# Designing a nanobody against a DUF1905 protein

The target is a DUF1905 domain-containing protein from the Patescibacteria group.

Target sequence: MKKVLVKKNLGKKVKKIKKYKLTLKVWKWPGDGAWHFVTLPKNLYTEIRGIHGKGMVPIRTTVYKTTWDNSLFPHTQSQSYILAIRKSVRNAEGIFEGDEIPVSFVLR

Starting nanobody, numbered sequentially: EVQLVESGGGLVQAGESLRLSCAASGSLTSNTVVGWYRQPPGKQREGVAAIGRGGTLRYAESVKGRFAISKANAKNTVYLQMNSLRPEDTAVYYCKVYKDGKIYWGQGTQVTVSS

Modelled complex:
């Protein structure tokens, strides 16, 4: 059962844990870097921005058998977060542009 | 070190089938990621199908329902069954293996589909 976020004092910490689970399509950023992203649904932009505030949101992401730490990047033009699927993850899991992949993450 | 050799390409008419094979010189395991990529004339190499860690199958949208990837670990071989071929499937097809942090590519095999 999730608890209300309470700031710890003196080495104790109560953290709010919500695990997000989504099936998202991988798209490639146009340009030389060959960056790959997934785009979160707009309702999560409102929800997560309400929790975290402005800026990039530190997360821990899992796709298939690979877990890594990264950030949600706010893309204000579309009012969405995007999440990079780094090259090492794509190679380890056989992910390519256009794939629909199961993405889960928690806020850090 | 893994070496990969593709075979089974050729010239076929639209609607026909081909089966590509990729022989690997090293052992394929459940942790070895395998895939097929293709390079159409004048275009960049693109993903076609993959078997990820734990056996999860992935397909490009353009080939779903027509192509099937498989691997026979005991034979160190990866296959791509290609059915209902279309002229836009014309490309050089490459086998890819990701093992122990390294990427290995085959030499490619030409598939040409005439209308």
């Amino acid at each position: 059962m999730k608890k209300v976020l309470v700031k710890k004092n003196l080495g104790k910490k109560v953290k709010k844990i919500k695990k997000y689970k989504l099936t998202l399509k991988v798209w490639k950023w146009p340009g030389d870097g060959a960056w790959h992203f997934v785009t979160l649904p707009k309702n999560l932009y409102t929800e997560i921005r309400g929790i975290h505030g402005k800026g990039m949101v530190p997360i821990r992401t899992t796709v298939y058998k690979t877990t890594w730490d990264n950030s949600l990047f706010p893309h204000t033009q579309s009012q969405s977060y995007i999440l990079a699927i780094r090259k090492s993850v794509r190679n380890a899991e056989g992910i390519f542009e256009g794939d629909e992949i199961p993405v889960s993450f928690v806020l850090r | 070190e893994v070496q990969l050799v593709e075979s089974g390409g050729g010239l076929v008419q639209a609607g026909e089938s081909l089966r590509l094979s990729c022989a690997a010189s090293g052992s394929l395991t459940s942790n070895t990621v395998v895939g097929w990529y293709r390079q159409p004339p004048g275009k960049q190499r693109e993903g076609v199908a993959a078997i990820g860690r734990g056996g999860t199958l992935r397909y490009a949208e353009s080939v779903k329902g027509r192509f099937a990837i498989s691997k026979a670990n005991a034979k160190n071989t990866v296959y791509l069954q290609m059915n209902s071929l279309r002229p836009e499937d014309t490309a050089v097809y490459y086998c890819k293996v990701y093992k122990d942090g390294k990427i290995y590519w085959g030499q490619g095999t030409q598939v040409t589909v005439s209308s």

All structures and outcomes here come from computation, not experiment.

## Step 1: N31->D, T56->V

Q: Is there any binding benefit from N31->D and T56->V in the nanobody?

A: None; the pair is a predicted liability. Beforehand, N31 in CDR1 has no stable partner, and T56 in CDR2 rests against target Y64. The variant cannot be placed reliably, so the cause is unclear.

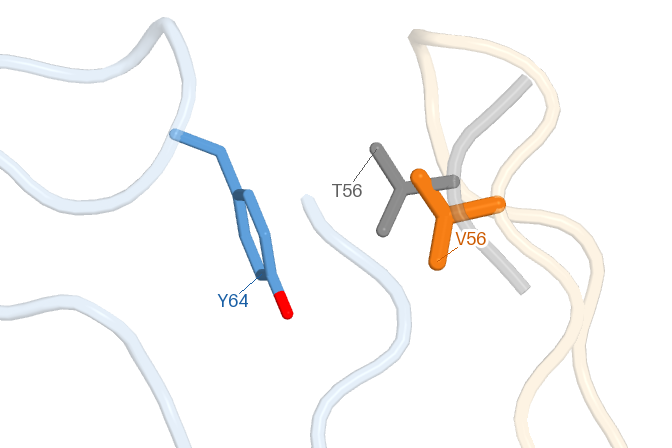
T56->V beside target Y64, with the old side chain gray, the new one orange and target residues blue. In every panel, a dashed line is a polar contact in that particular model; a bond that most other predictions lack is treated as absent in the text.

## Step 2: R53->L, I103->R

Q: Does this variant bind more tightly than the working design?

A: No, far less tightly, the prediction says. R53 in CDR2 forms a salt bridge with target E93 and hydrogen-bonds to T66 and the A92 backbone, which leucine's side chain cannot do. Meanwhile, I103 in CDR3, lying against target N91, becomes charged. Either change could explain why no dependable pose emerges.

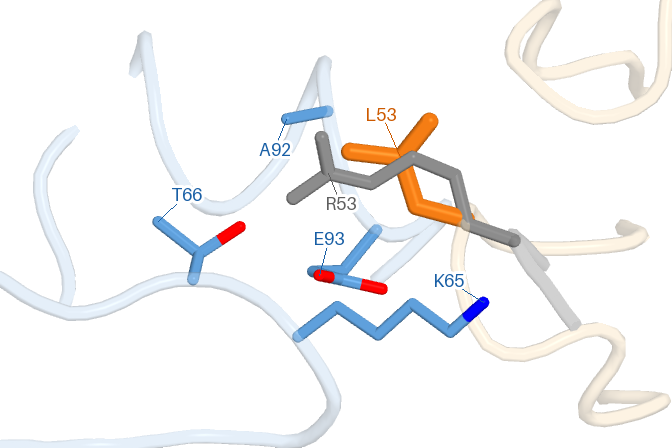
R53->L with target K65, T66, A92 and E93.

## Step 3: R58->D, Y59->L, Y98->F

Q: How do these mutations alter the interaction?

A: The predicted interaction is greatly diminished. R58 in CDR2 lies across target Y64, G94, I95, F96 and D99, hydrogen-bonding to Y64 and the E93 backbone. Aspartate is shorter and may repel D99. The pose becomes uncertain, and the other mutations may share the blame.

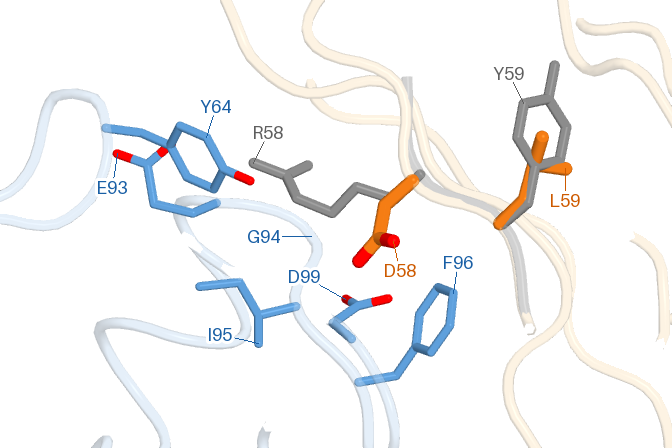
R58->D and Y59->L, overlaid on the earlier pose, near target Y64, F96 and D99.

## Step 4: V33->Q, G54->E, Y98->W

Q: Do these mutations bring any benefit?

A: None; they are a large predicted liability. Y98 in CDR3 sits against the target's helical N91 and A92, while binder V33 grazes N91 through G94 and binder G54 grazes K65. All three grow, so crowding is plausible, though the variant's placement is unresolved.

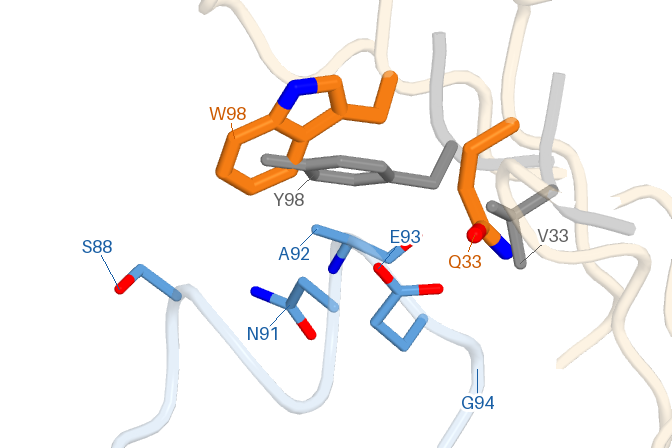
Y98->W and V33->Q near target N91 through G94.

## Step 5: R58->F, Y98->Q

Q: Is binding tighter with this pair?

A: No, it is predicted to be much weaker, with no trustworthy pose. Phenylalanine offers bulk but lacks R58's charge and hydrogen bonds, while glutamine removes the ring that meets target N91 and A92. Either loss could matter.

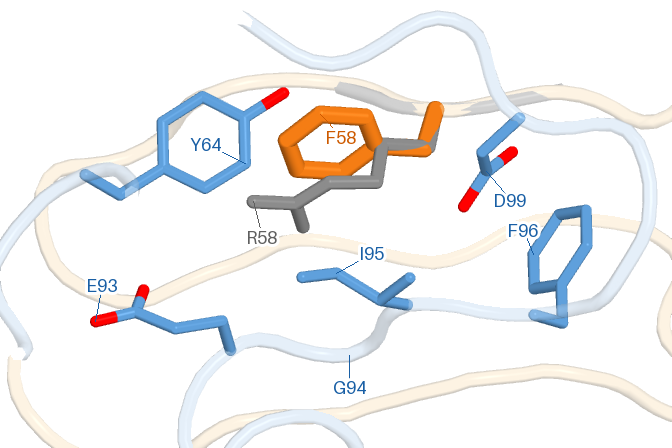
R58->F, overlaid on the earlier pose, near target Y64, F96 and D99.

## Step 6: V33->L, G54->R, R58->N

Q: What do these mutations do to the interaction?

A: They diminish it in the model. Asparagine can hydrogen-bond but lacks R58's reach and charge, and the two peripheral positions grow. Without a reliable pose, the effects cannot be separated.

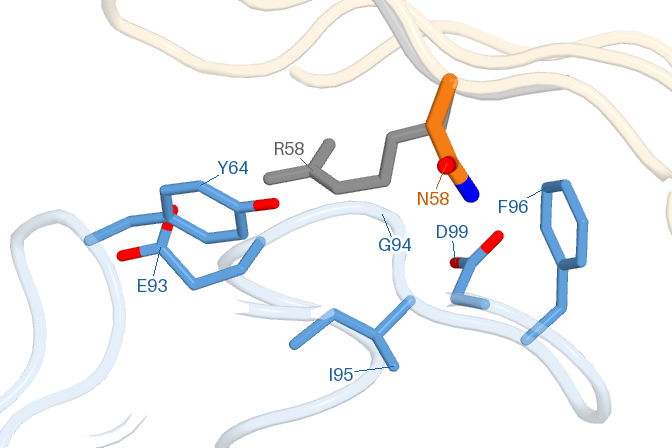
R58->N, overlaid on the earlier pose, near target Y64, E93 and D99.

## Step 7: V33->L, Y59->N, I103->N

Q: Is anything gained from this combination?

A: No, the predicted cost is large. Y59 in CDR2 only brushes target F96 and D99, but its ring may support the binder's own structure. The I103 surface facing target N91 also turns polar. These explanations remain tentative because the variant finds no clear placement.

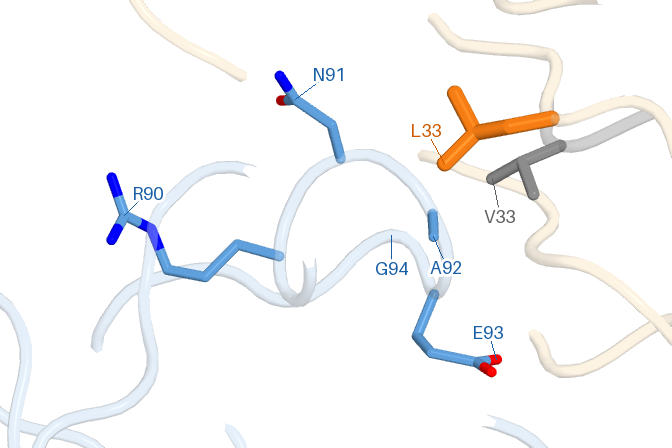
V33->L near target R90 through G94.

## Step 8: A50->V, T56->V, I103->L

Q: Does this variant bind more tightly than the working design?

A: Yes, more tightly by prediction, and all three mutations are carried forward. In CDR2, A50 meets only target G94, whereas valine also reaches F96, plausibly improving hydrophobic packing. V56 loses steady contact with target Y64, and L103 only skims N91. Elsewhere, framework Q44 gains a hydrogen bond to target K28, and binder K96 loses its bond to N91. No single mutation can take the credit.

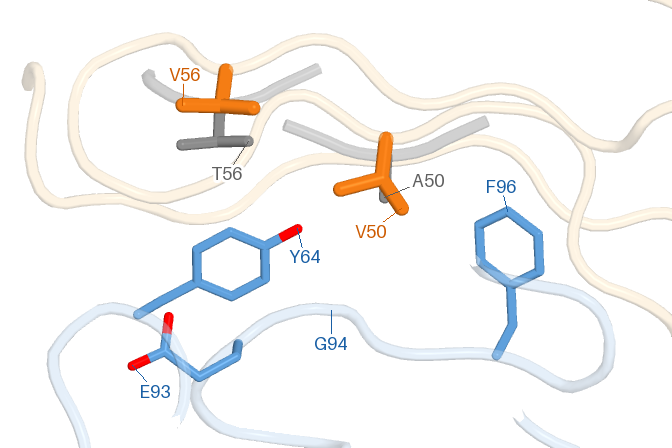
A50->V and T56->V with target Y64, G94 and F96.

## Step 9: N31->D, G101->D

Q: How does this pair change the interaction?

A: The predicted interaction is enhanced, and both mutations join the working design. Neither position holds a steady contact before or after, so contacts do not explain the gain. Longer-range attraction to the lysine-rich target is one possibility. N31->D and T56->V, unfavorable together in step 1, now coexist, suggesting that context matters.

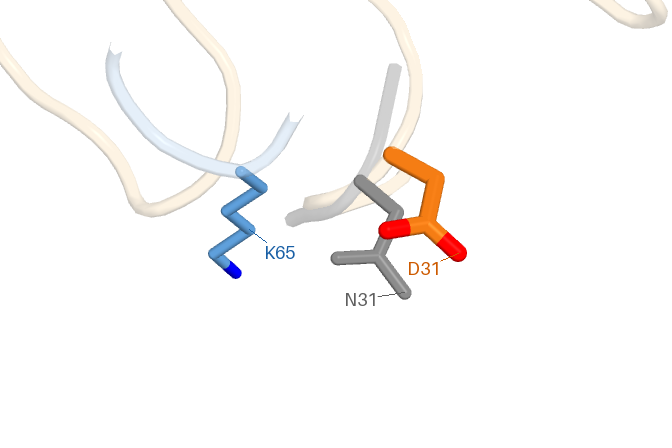
N31->D near target K65.

## Step 10: V50->E, Y59->D

Q: Is there any benefit from these mutations?

A: None; the modelled penalty is large and the pose uncertain. V50 nestles against target G94 and F96, and Y59 brushes F96. Charges are probably costly to bury against this nonpolar patch, particularly with acidic target residues nearby.

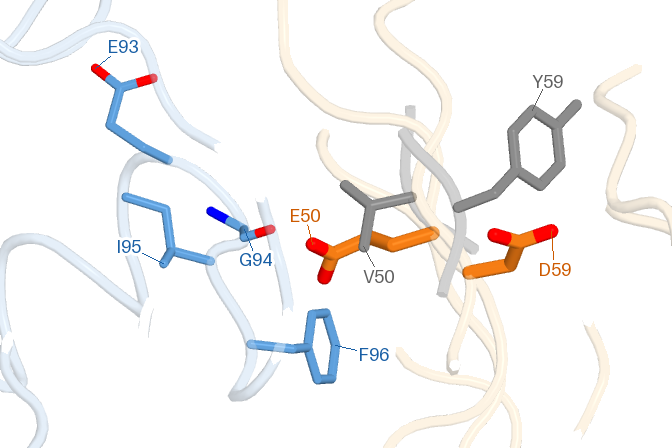
V50->E and Y59->D near target E93 through F96.

## Step 11: V50->M, Y59->M

Q: Do two methionines give tighter binding?

A: No, predicted binding is far weaker. M50 still meets target G94 and F96, and M59 still brushes F96, so the contacts leave the drop unexplained. Flexible methionine may fit less well than compact valine or a rigid ring.

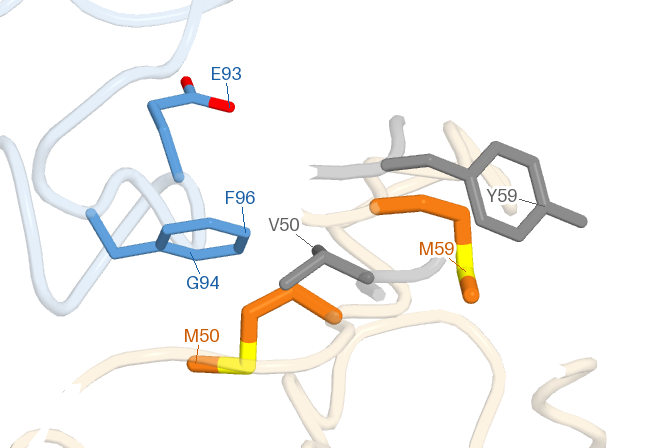
V50->M and Y59->M with target E93, G94 and F96.

## Step 12: R58->E, L103->K

Q: How is the interaction affected by this pair?

A: It is sharply diminished in the prediction. In the working design, R58 forms a salt bridge with target D99 and hydrogen-bonds to the E93 and G94 backbone. Glutamate reverses that charge, a likely cause, though lysine near target N91 may contribute. No credible pose remains.

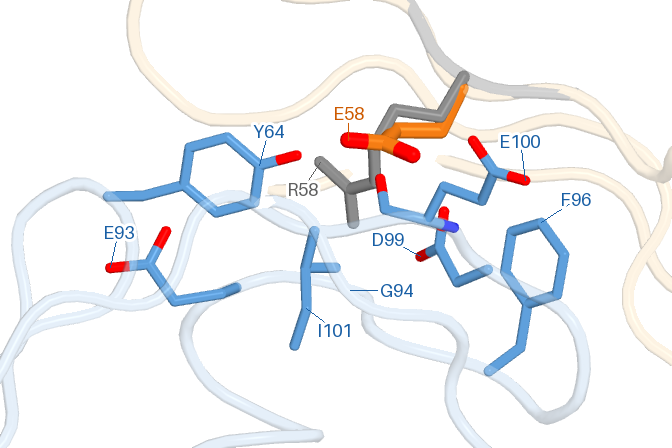
R58->E, overlaid on the earlier pose, near target E93, G94 and D99.

## Step 13: G54->M

Q: Does G54->M offer any benefit?

A: None; it is a large predicted liability. G54 in CDR2 grazes target K65, and methionine presses against it more fully. Added contact need not help: the long side chain may crowd the site or disturb the loop.

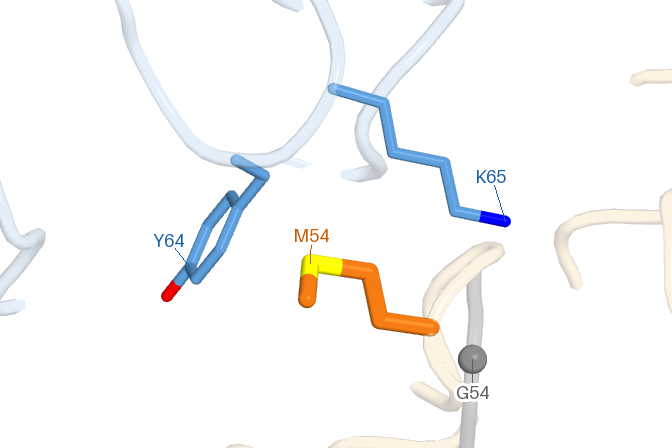
G54->M beside target K65.

## Step 14: V33->I, R53->Q

Q: Does this variant bind more tightly?

A: No, it is expected to bind far less tightly, and its placement is unclear. Glutamine might preserve R53's hydrogen bond to target T66, but not its salt bridge with E93. Isoleucine also adds bulk near target A92 through G94, so charge is not the only suspect.

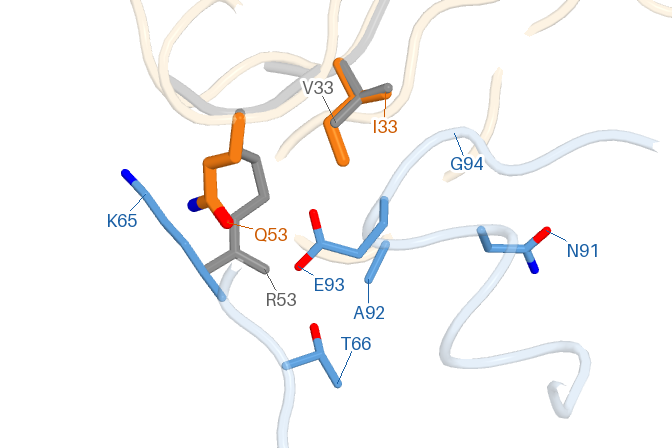
R53->Q and V33->I, overlaid on the earlier pose, near target T66, A92 and E93.

## Step 15: G54->A

Q: How does G54->A alter the interaction?

A: It leaves the predicted interaction about the same, and the working design keeps glycine. Alanine grazes target K65 just as glycine does. Together with step 13, this suggests room for a methyl group but not a long side chain.

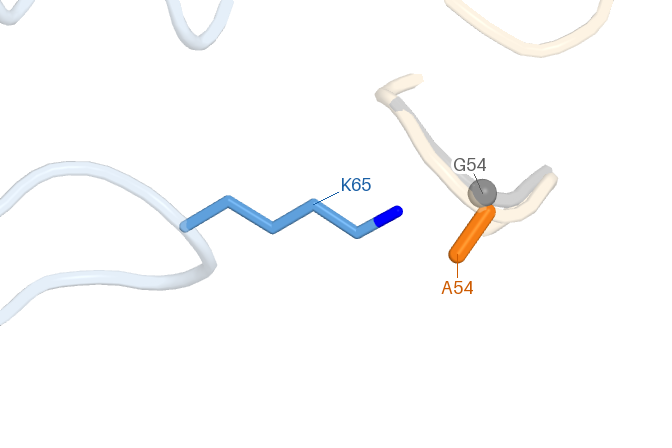
G54->A beside target K65.

## Step 16: K96->N

Q: Is there any binding benefit from K96->N?

A: Yes, a predicted benefit, and the mutation is kept. Binder K96 in CDR3 only skims target N91 by now, and asparagine makes no steady contact. No new bond explains the gain; shedding a poorly paired positive charge may help.

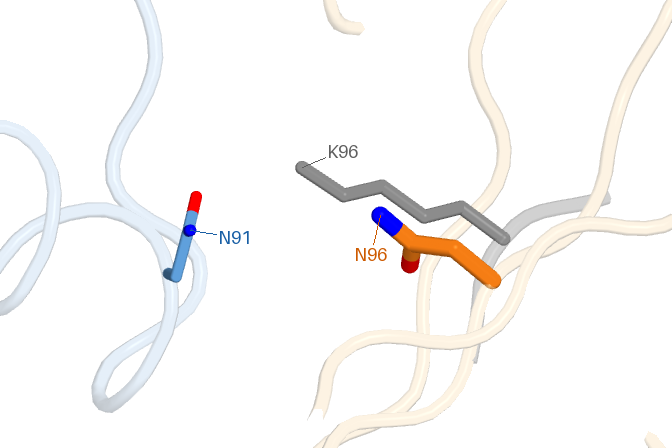
K96->N near target N91.

## The resulting design

The best design carries N31->D, A50->V, T56->V, K96->N, G101->D and I103->L. Its predicted binding is far better than the starting nanobody's, with moderate confidence in the interface. In this model, binder D31 forms a salt bridge with target K65, and L103 rests against N91.

Final sequence: EVQLVESGGGLVQAGESLRLSCAASGSLTSDTVVGWYRQPPGKQREGVAVIGRGGVLRYAESVKGRFAISKANAKNTVYLQMNSLRPEDTAVYYCNVYKDDKLYWGQGTQVTVSS

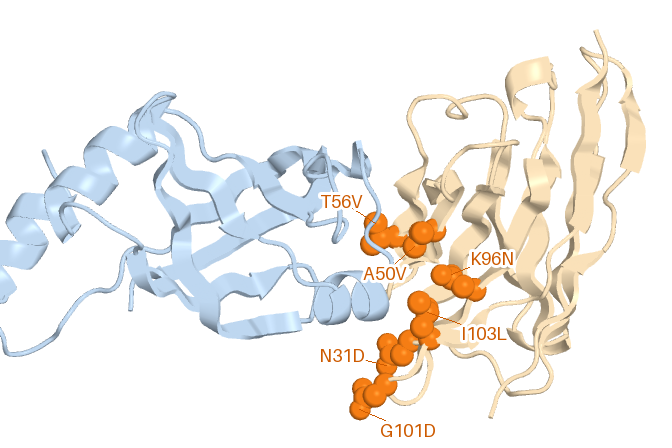
The final complex, with the target pale blue, the binder pale orange and mutated side chains as orange spheres.

## What this target wants

The predictions favor arginines at binder positions 53 and 58, paired with target E93 and D99 and supplying hydrogen bonds. Every variant replacing either fares worse, though always alongside other mutations.

They also favor compact, hydrophobic V50 against target G94 and F96, and Y98 and nonpolar L103 against the helix at N91. Binder D31 complements target K65, and Q44 reaches target K28. Position 54 suits glycine or alanine, and position 96 does better with asparagine than lysine.

The models argue against bulk at position 54 and, less directly because the mutations come in groups, against enlarging V33, replacing Y59 or Y98, or putting long or charged side chains at 50 and 103.